Interviewer: What surface of the target does this binder cover?

Designer: The target is adenosine deaminase from Cellulomonas sp. 14-74-6, possibly just one domain of it. The binder, a 68-residue miniprotein, lays its strands across the target's first helix, a short strand, and nearby loops and helices. All structures and binding effects here are computed, and none has been tested experimentally.

Interviewer: The target sequence is: MLGETAALVRDARIPLEVCPSSNLQTGVAATMADHPVDRLHRLGFEVTISCDNRLVSRTTLSREYALLVETFGWTLDDVRTTVDRAVRAAFVDDDTRERIAGRVDRTWPH

The starting binder is: VDRIIESPNRAILVQKMSSGDSMTIDLDVTRNSDGSYNVTAIMFLVDKDDPSKKIPLQENRRRVPPPQ

Here is the predicted structure of the unmutated complex.
Amino acid sequence: MLGETAALVRDARIPLEVCPSSNLQTGVAATMADHPVDRLHRLGFEVTISCDNRLVSRTTLSREYALLVETFGWTLDDVRTTVDRAVRAAFVDDDTRERIAGRVDRTWPH
Amino acid sequence: VDRIIESPNRAILVQKMSSGDSMTIDLDVTRNSDGSYNVTAIMFLVDKDDPSKKIPLQENRRRVPPPQ
């Protein structure tokens, strides 16, 4: 159960960006199962998934999500939730954000 | 998240890794006079043998405007 300060930060929707492959390759997490990403996601924090191309990791976003599905059993709903968070957090104008969100919605598997 | 340490303007989320090191998320709230507040989330790894040794992972900040 979250206390008042942690809940306020969660509700502020500050992004918690996670780069699974980068965290494994740098040794930050010995295994993906150790990573707090799933617990943070379940607690409602604004977890987003990305590729960190500034490190030696050579990966795609599909591959990052595959790690999370494989490790934590993330569903398409879990993936969609993080995609929606990323769109909301994107540093773009409102028209661009709305256009991206519309495309995500139109192309999402049923 | 194994442990949450709460105080009035700060919360620390801790996950102990199988290595013994801890992944820590330090959450900070600073309230402004106009009713807005600044939120900072800093993620770092804390060494199991020396808690003063912290490896920064990422930092994010956000200003939350006053309620409408």

The first variant of the binder carries R10W and S18A. What do those residues touch?

Designer: R10 only grazes target T5, while S18 hydrogen-bonds to target D34. The pair is predicted to be very damaging. No reliable pose emerges, so the cause is unclear.

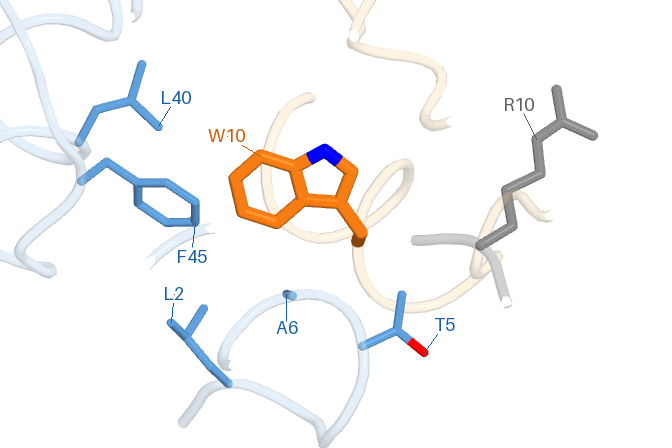
R10W, overlaid on the earlier pose near target T5, A6 and L40, with the old side chain gray, the new one orange and target residues blue. Only one of the repeated predictions is pictured each time, with dashes for its possible hydrogen bonds; only those that persist from model to model count as bonds in the text.

Interviewer: What about R10Q, M17N and V39S?

Designer: Besides R10's light contact, M17 rests on target A29 and D34, and V39 on target V9 and I14. The modelled interaction gets weaker, with an uncertain pose. Making two nonpolar contact residues polar may be the cost.

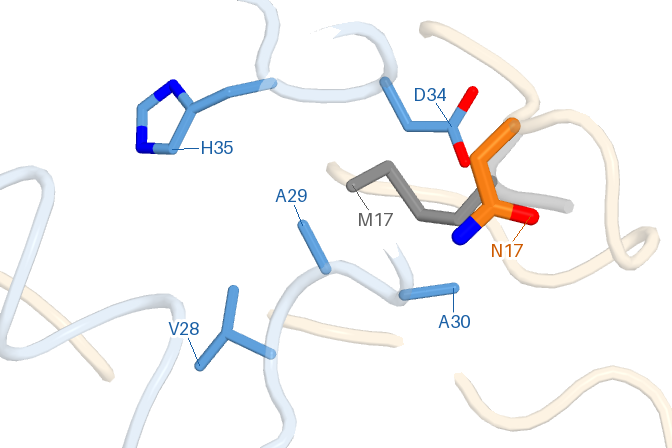
M17N beside target A29, A30 and D34.

Interviewer: And E6L with Q58S and N60Y?

Designer: All three original residues hydrogen-bond to the target backbone: E6 at T5 and A6, Q58 at E17, and N60 at P15. This variant is predicted to bind much more weakly and has no dependable pose. It may disturb too many polar anchors at once.

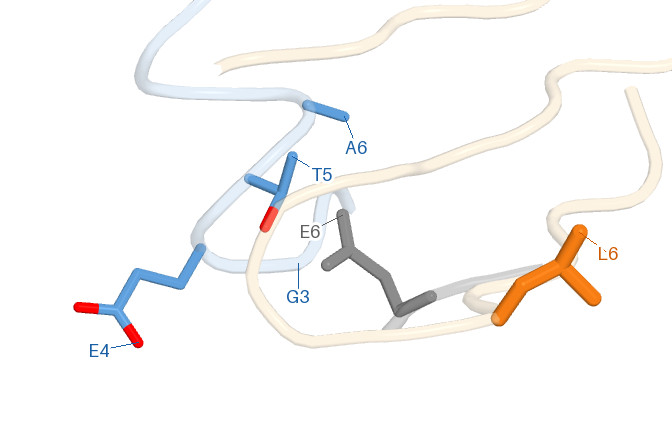
E6L, overlaid on the earlier pose near target G3, T5 and A6.

Interviewer: How do S36T, N60E and R62L fare?

Designer: S36 has no lasting contact. N60 and R62 flank target I14 and bond to the backbone around it. The combination is expected to hurt. Its placement is again unreliable, so I cannot single out a mutation, and the starting design remains the current lead.

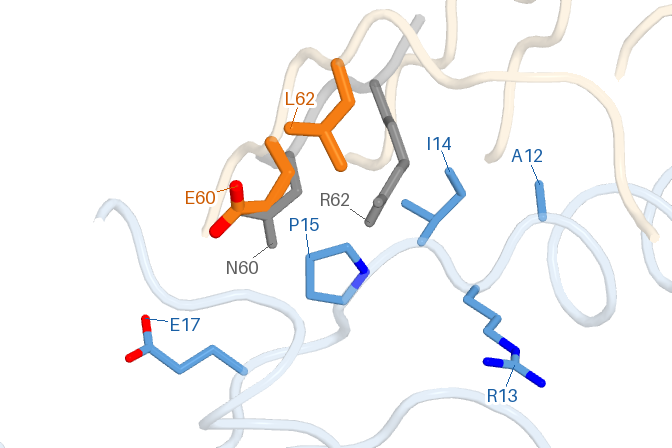
R62L and N60E near target R13, I14 and P15.

Interviewer: What does S7P do alone?

Designer: S7 makes a backbone hydrogen bond to target T5. Proline is predicted to be tolerated, with no real change, and is not kept. It loses that bond, but binder E6 gains one to target G3, and binder N60 and R62 settle against target P15, which may compensate.

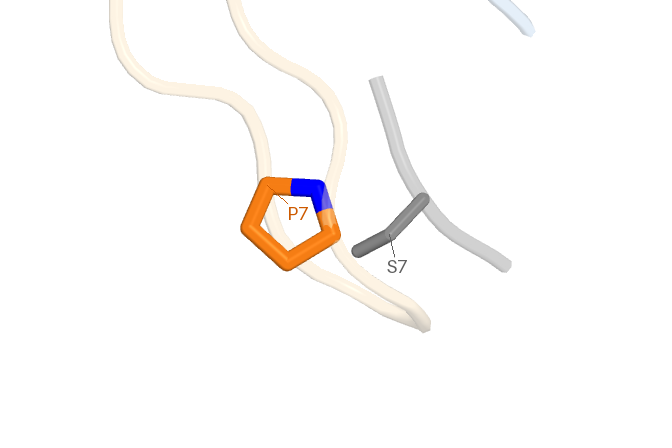
S7P, with no target residue close enough to draw.

Interviewer: What happens with V1D, V29L and V39F?

Designer: V1 touches target R39 and L40, V29 skims target T5, L8 and V9, and V39 sits on target V9 and I14. The modelled interaction gets stronger, and this becomes the current lead. The pose shifts and D1 leaves the interface. L29 now packs against target L8, V9 and I14, while F39 also reaches target L16. Larger nonpolar side chains probably fill this hydrophobic patch better, though the mutations' shares cannot be separated.

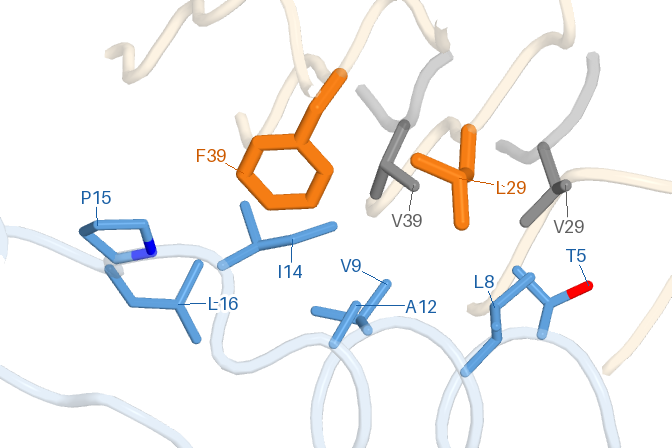
V39F and V29L against target L8, V9, I14 and L16.

Interviewer: From there, what about D1V and E6D?

Designer: D1 has no stable partner, and E6 bonds to the backbone of target G3, T5 and A6. The pair is predicted to be advantageous, so both carry forward. The restored V1 makes only light contact, while D6 bonds to the backbone of target E4, T5 and A6. A shorter carboxylate may suit the start of this helix, where backbone NH groups need acceptors.

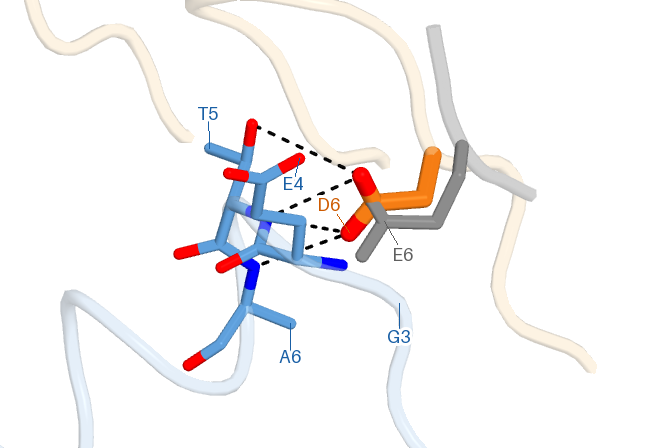
E6D beside target G3, E4, T5 and A6.

Interviewer: How does Q58M compare?

Designer: In the current lead, Q58 hydrogen-bonds to target N23 and the backbone of target E17 and C19, and packs against target V18. With methionine, the modelled interaction gets far weaker. Of those contacts, only the packing survives. Methionine is similar in size but has no amide, so the hydrogen bonds are probably what matters.

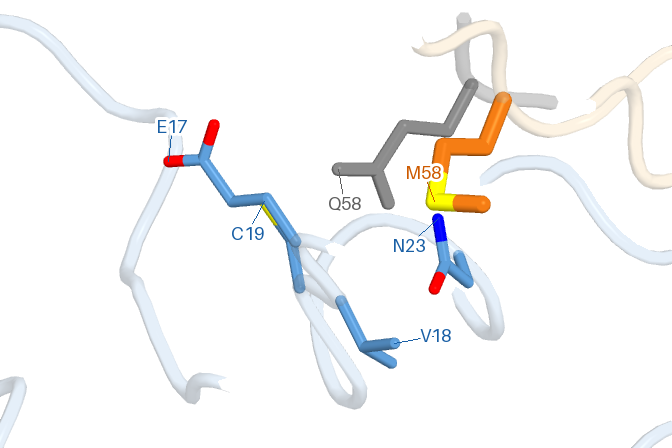
Q58M among target E17, V18, C19 and N23.

Interviewer: And N9S with L57Y?

Designer: N9 has a backbone hydrogen bond to target T5, and L57 lies against target N23 and T26. Binding is predicted to be much weaker. S9 loses the bond, Y57 trades target T26 for V28, and binder M43 and L45 lose contacts nearby. The ring may fit poorly, but either mutation could be responsible.

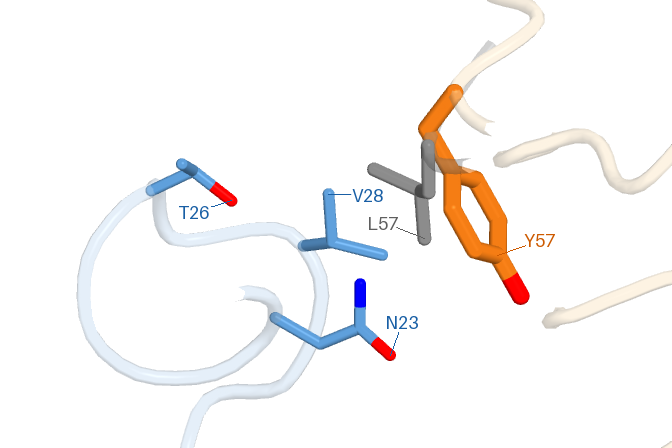
L57Y near target N23, T26 and V28.

Interviewer: What about L45Q and P56L?

Designer: L45 packs against target T26, while P56 has no regular contact. These are expected to help, and both join the current lead. Q45 hydrogen-bonds to the backbone of target V28, and L56 brushes target T26. An amide plausibly suits this loop's available backbone, though removing the proline could also contribute.

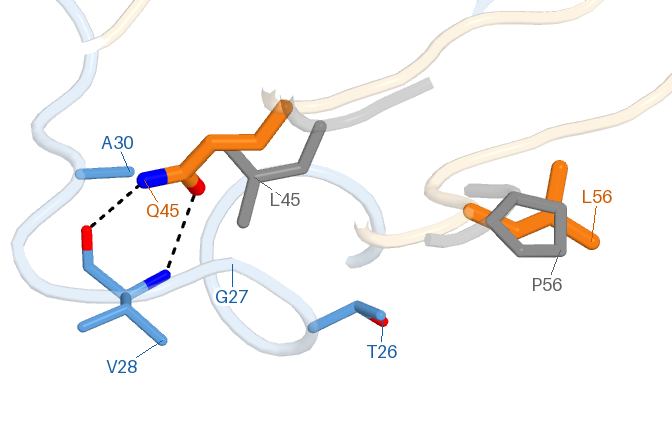
L45Q and P56L beside target T26, G27 and V28.

Interviewer: Does N9D change anything?

Designer: N9 still holds target T5 by a backbone hydrogen bond. Predicted binding is essentially unchanged, so asparagine stays. D9 makes the same bond, which probably depends little on side-chain charge.

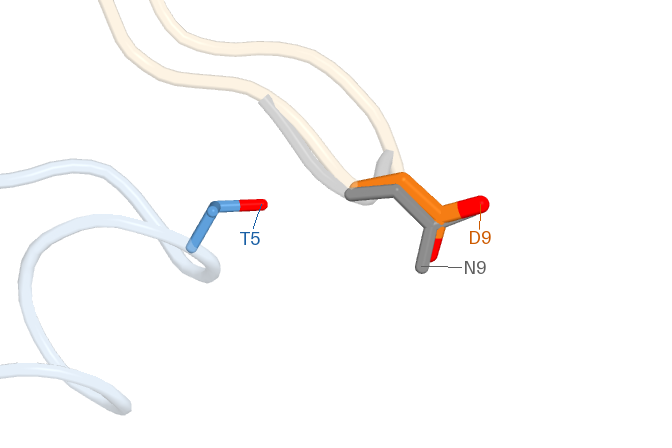
N9D next to target T5.

Interviewer: How about F39V, Q45L and N60L?

Designer: F39 covers target V9, I14 and L16, while Q45 and N60 bond to the backbone of target V28 and E17, respectively. The set is predicted to be severely damaging, and no trustworthy pose is found. It undoes parts of two earlier gains, which may explain the drop.

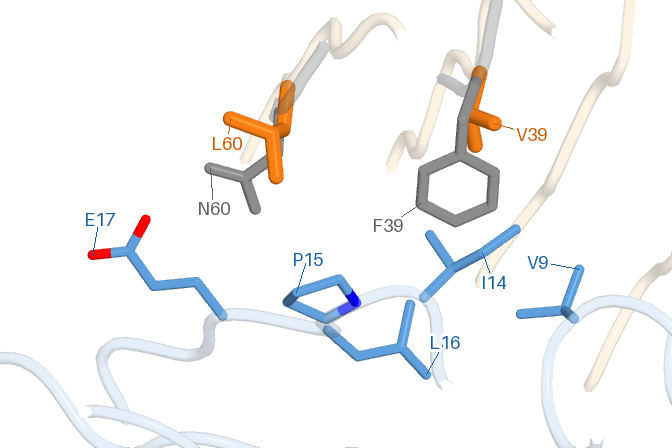
F39V and N60L, overlaid on the earlier pose near target V9, I14, L16 and E17.

Interviewer: What does M23S do?

Designer: M23 packs against target H35 and P36. The modelled interaction becomes much weaker. Serine only skims target D34 and P36, so a long nonpolar side chain is probably needed to reach those two rings.

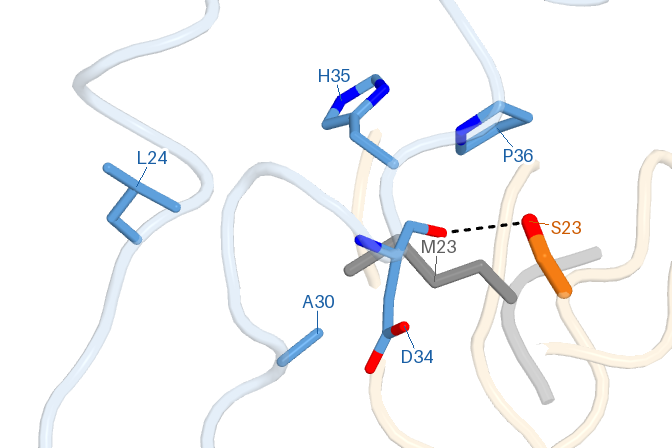
M23S facing target D34, H35 and P36.

Interviewer: And L57V with R62A?

Designer: L57 touches target N23 and T26, with a backbone hydrogen bond to the former, and R62 leans on target P15. This variant is predicted to bind more weakly. V57 keeps only the packing on target N23, and A62 loses contact. Shortening both side chains likely leaves too little surface covered.

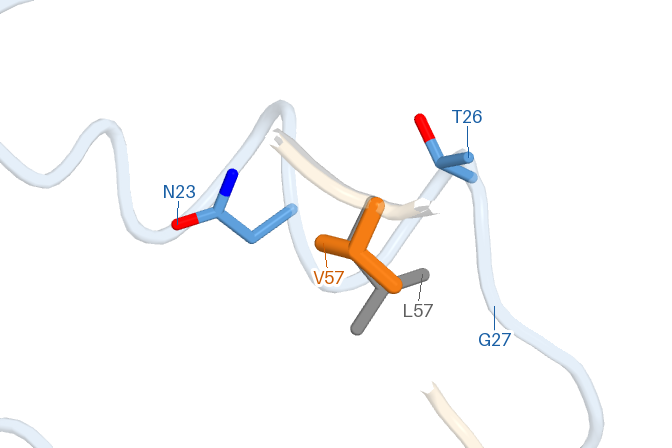
L57V near target N23, T26 and G27.

Interviewer: What about V1Y and F39W?

Designer: V1 lightly touches target P36, R39, L40 and L43, and F39 occupies the patch at target V9, I14 and L16. Together they are expected to hurt badly. Yet Y1 packs more fully and W39 keeps the same partners, so these contacts do not explain the result. Either ring might be too bulky.

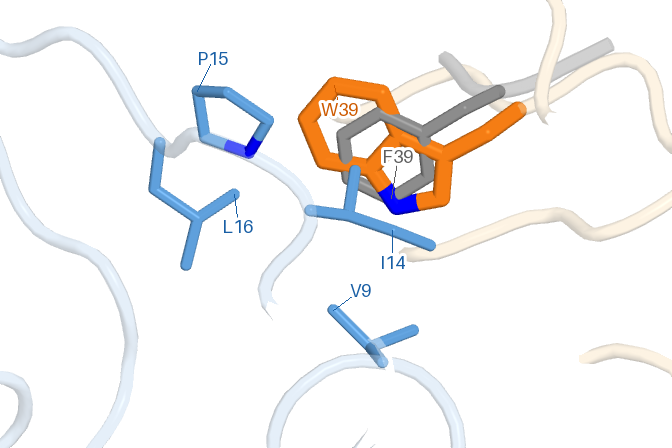
F39W against target V9, I14 and L16.

Interviewer: How does V64W fare?

Designer: V64 touches only target I14. Tryptophan is predicted to bind more tightly and enters the current lead. It spans target I14, P15 and A89, and binder Y37 also gains contact with target I14. The broad ring probably covers nonpolar surface that valine cannot reach.

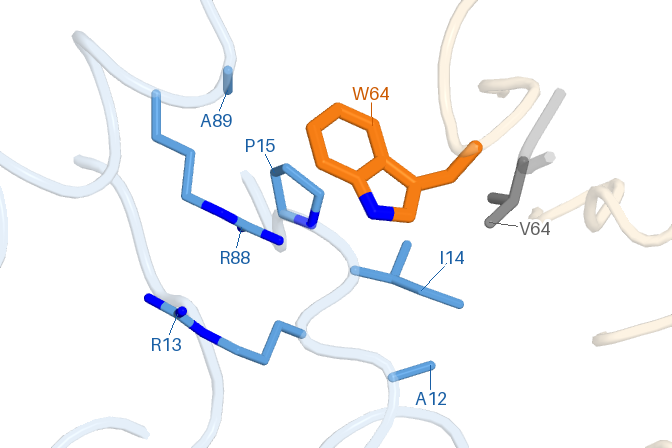
V64W near target I14, P15 and A89.

Interviewer: And N60W?

Designer: N60 now hydrogen-bonds to target E17. The swap is predicted to be neutral and is not adopted. W60 packs against target L16 and E17 and bonds to the latter's backbone, but binder L13, I25 and L29 each lose a contact. Gains and losses may cancel.

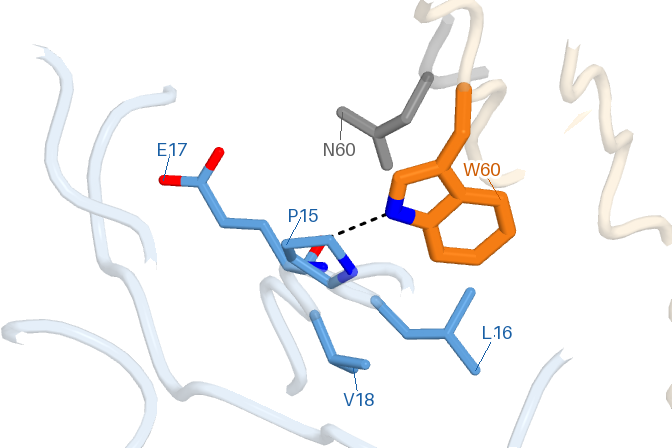
N60W beside target L16 and E17.

Interviewer: What happens with I55T and W64V?

Designer: I55 grazes target T26 and V28, and W64 covers target I14, P15 and A89. The modelled interaction gets weaker. T55 still brushes target T26, while V64 retains only target I14. Given tryptophan's earlier benefit alone, its removal is the likelier cause.

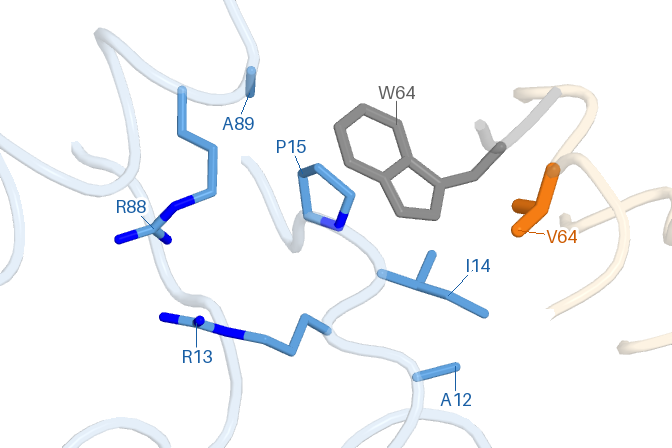
W64V near target I14, P15 and A89.

Interviewer: And S18Y with L29V?

Designer: S18 makes backbone and side-chain hydrogen bonds to target D34, and L29 touches target L8, V9 and I14. Both are predicted to be tolerated, with little net effect, and neither is kept. Y18 retains only the backbone bond, and V29 loses target I14. Neither lost contact seems essential.

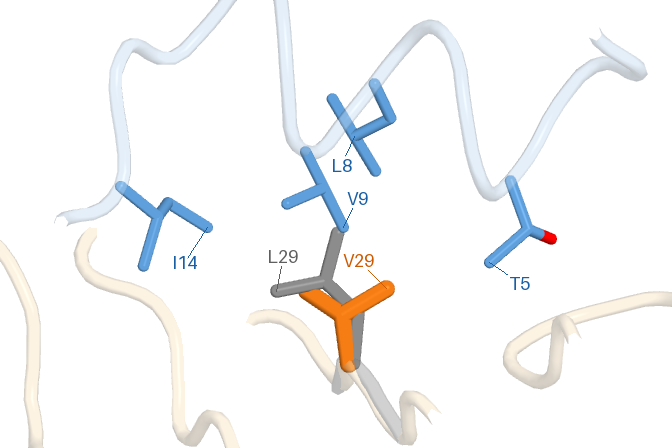
L29V near target L8, V9 and I14.

Interviewer: Which design comes out best overall?

Designer: The one that gained V64W, which also carries E6D, V29L, V39F, L45Q and P56L. It has a confidently modelled interface and is predicted to bind far more tightly than the start.

Its sequence is: VDRIIDSPNRAILVQKMSSGDSMTIDLDLTRNSDGSYNFTAIMFQVDKDDPSKKILLQENRRRWPPPQ

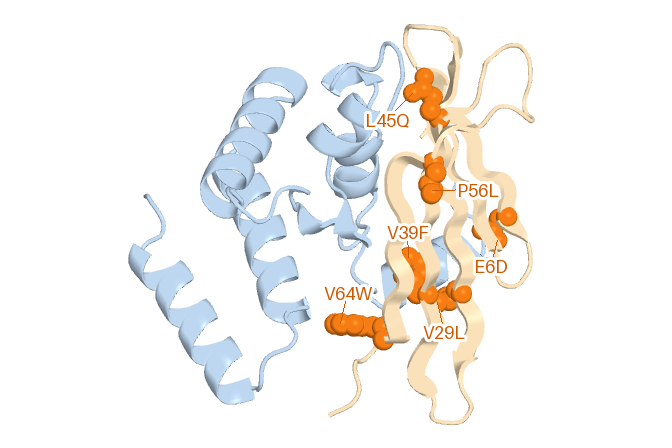
The final complex, with the target pale blue, the binder pale orange and side chains that differ from the start as orange spheres.

Interviewer: What does this target want from a binder?

Designer: The predictions favor nonpolar cover over target V9, I14, P15 and L16, supplied by binder F39 and W64, with leucine or valine at binder position 29. They also favor a long nonpolar side chain, binder M23, against target H35 and P36.

Polar groups are favored where the target offers its backbone: binder Q58 at target E17 and C19, binder D6 at the start of the first helix, and binder Q45 at target V28. The support for W64, M23 and Q58 is clearest, because each was changed alone.

The predictions argue against removing the amide at binder position 58 or shrinking positions 23 and 64. Less certainly, they disfavor replacing binder L57 or F39. Extra bulk and extra contacts do not by themselves ensure tighter predicted binding.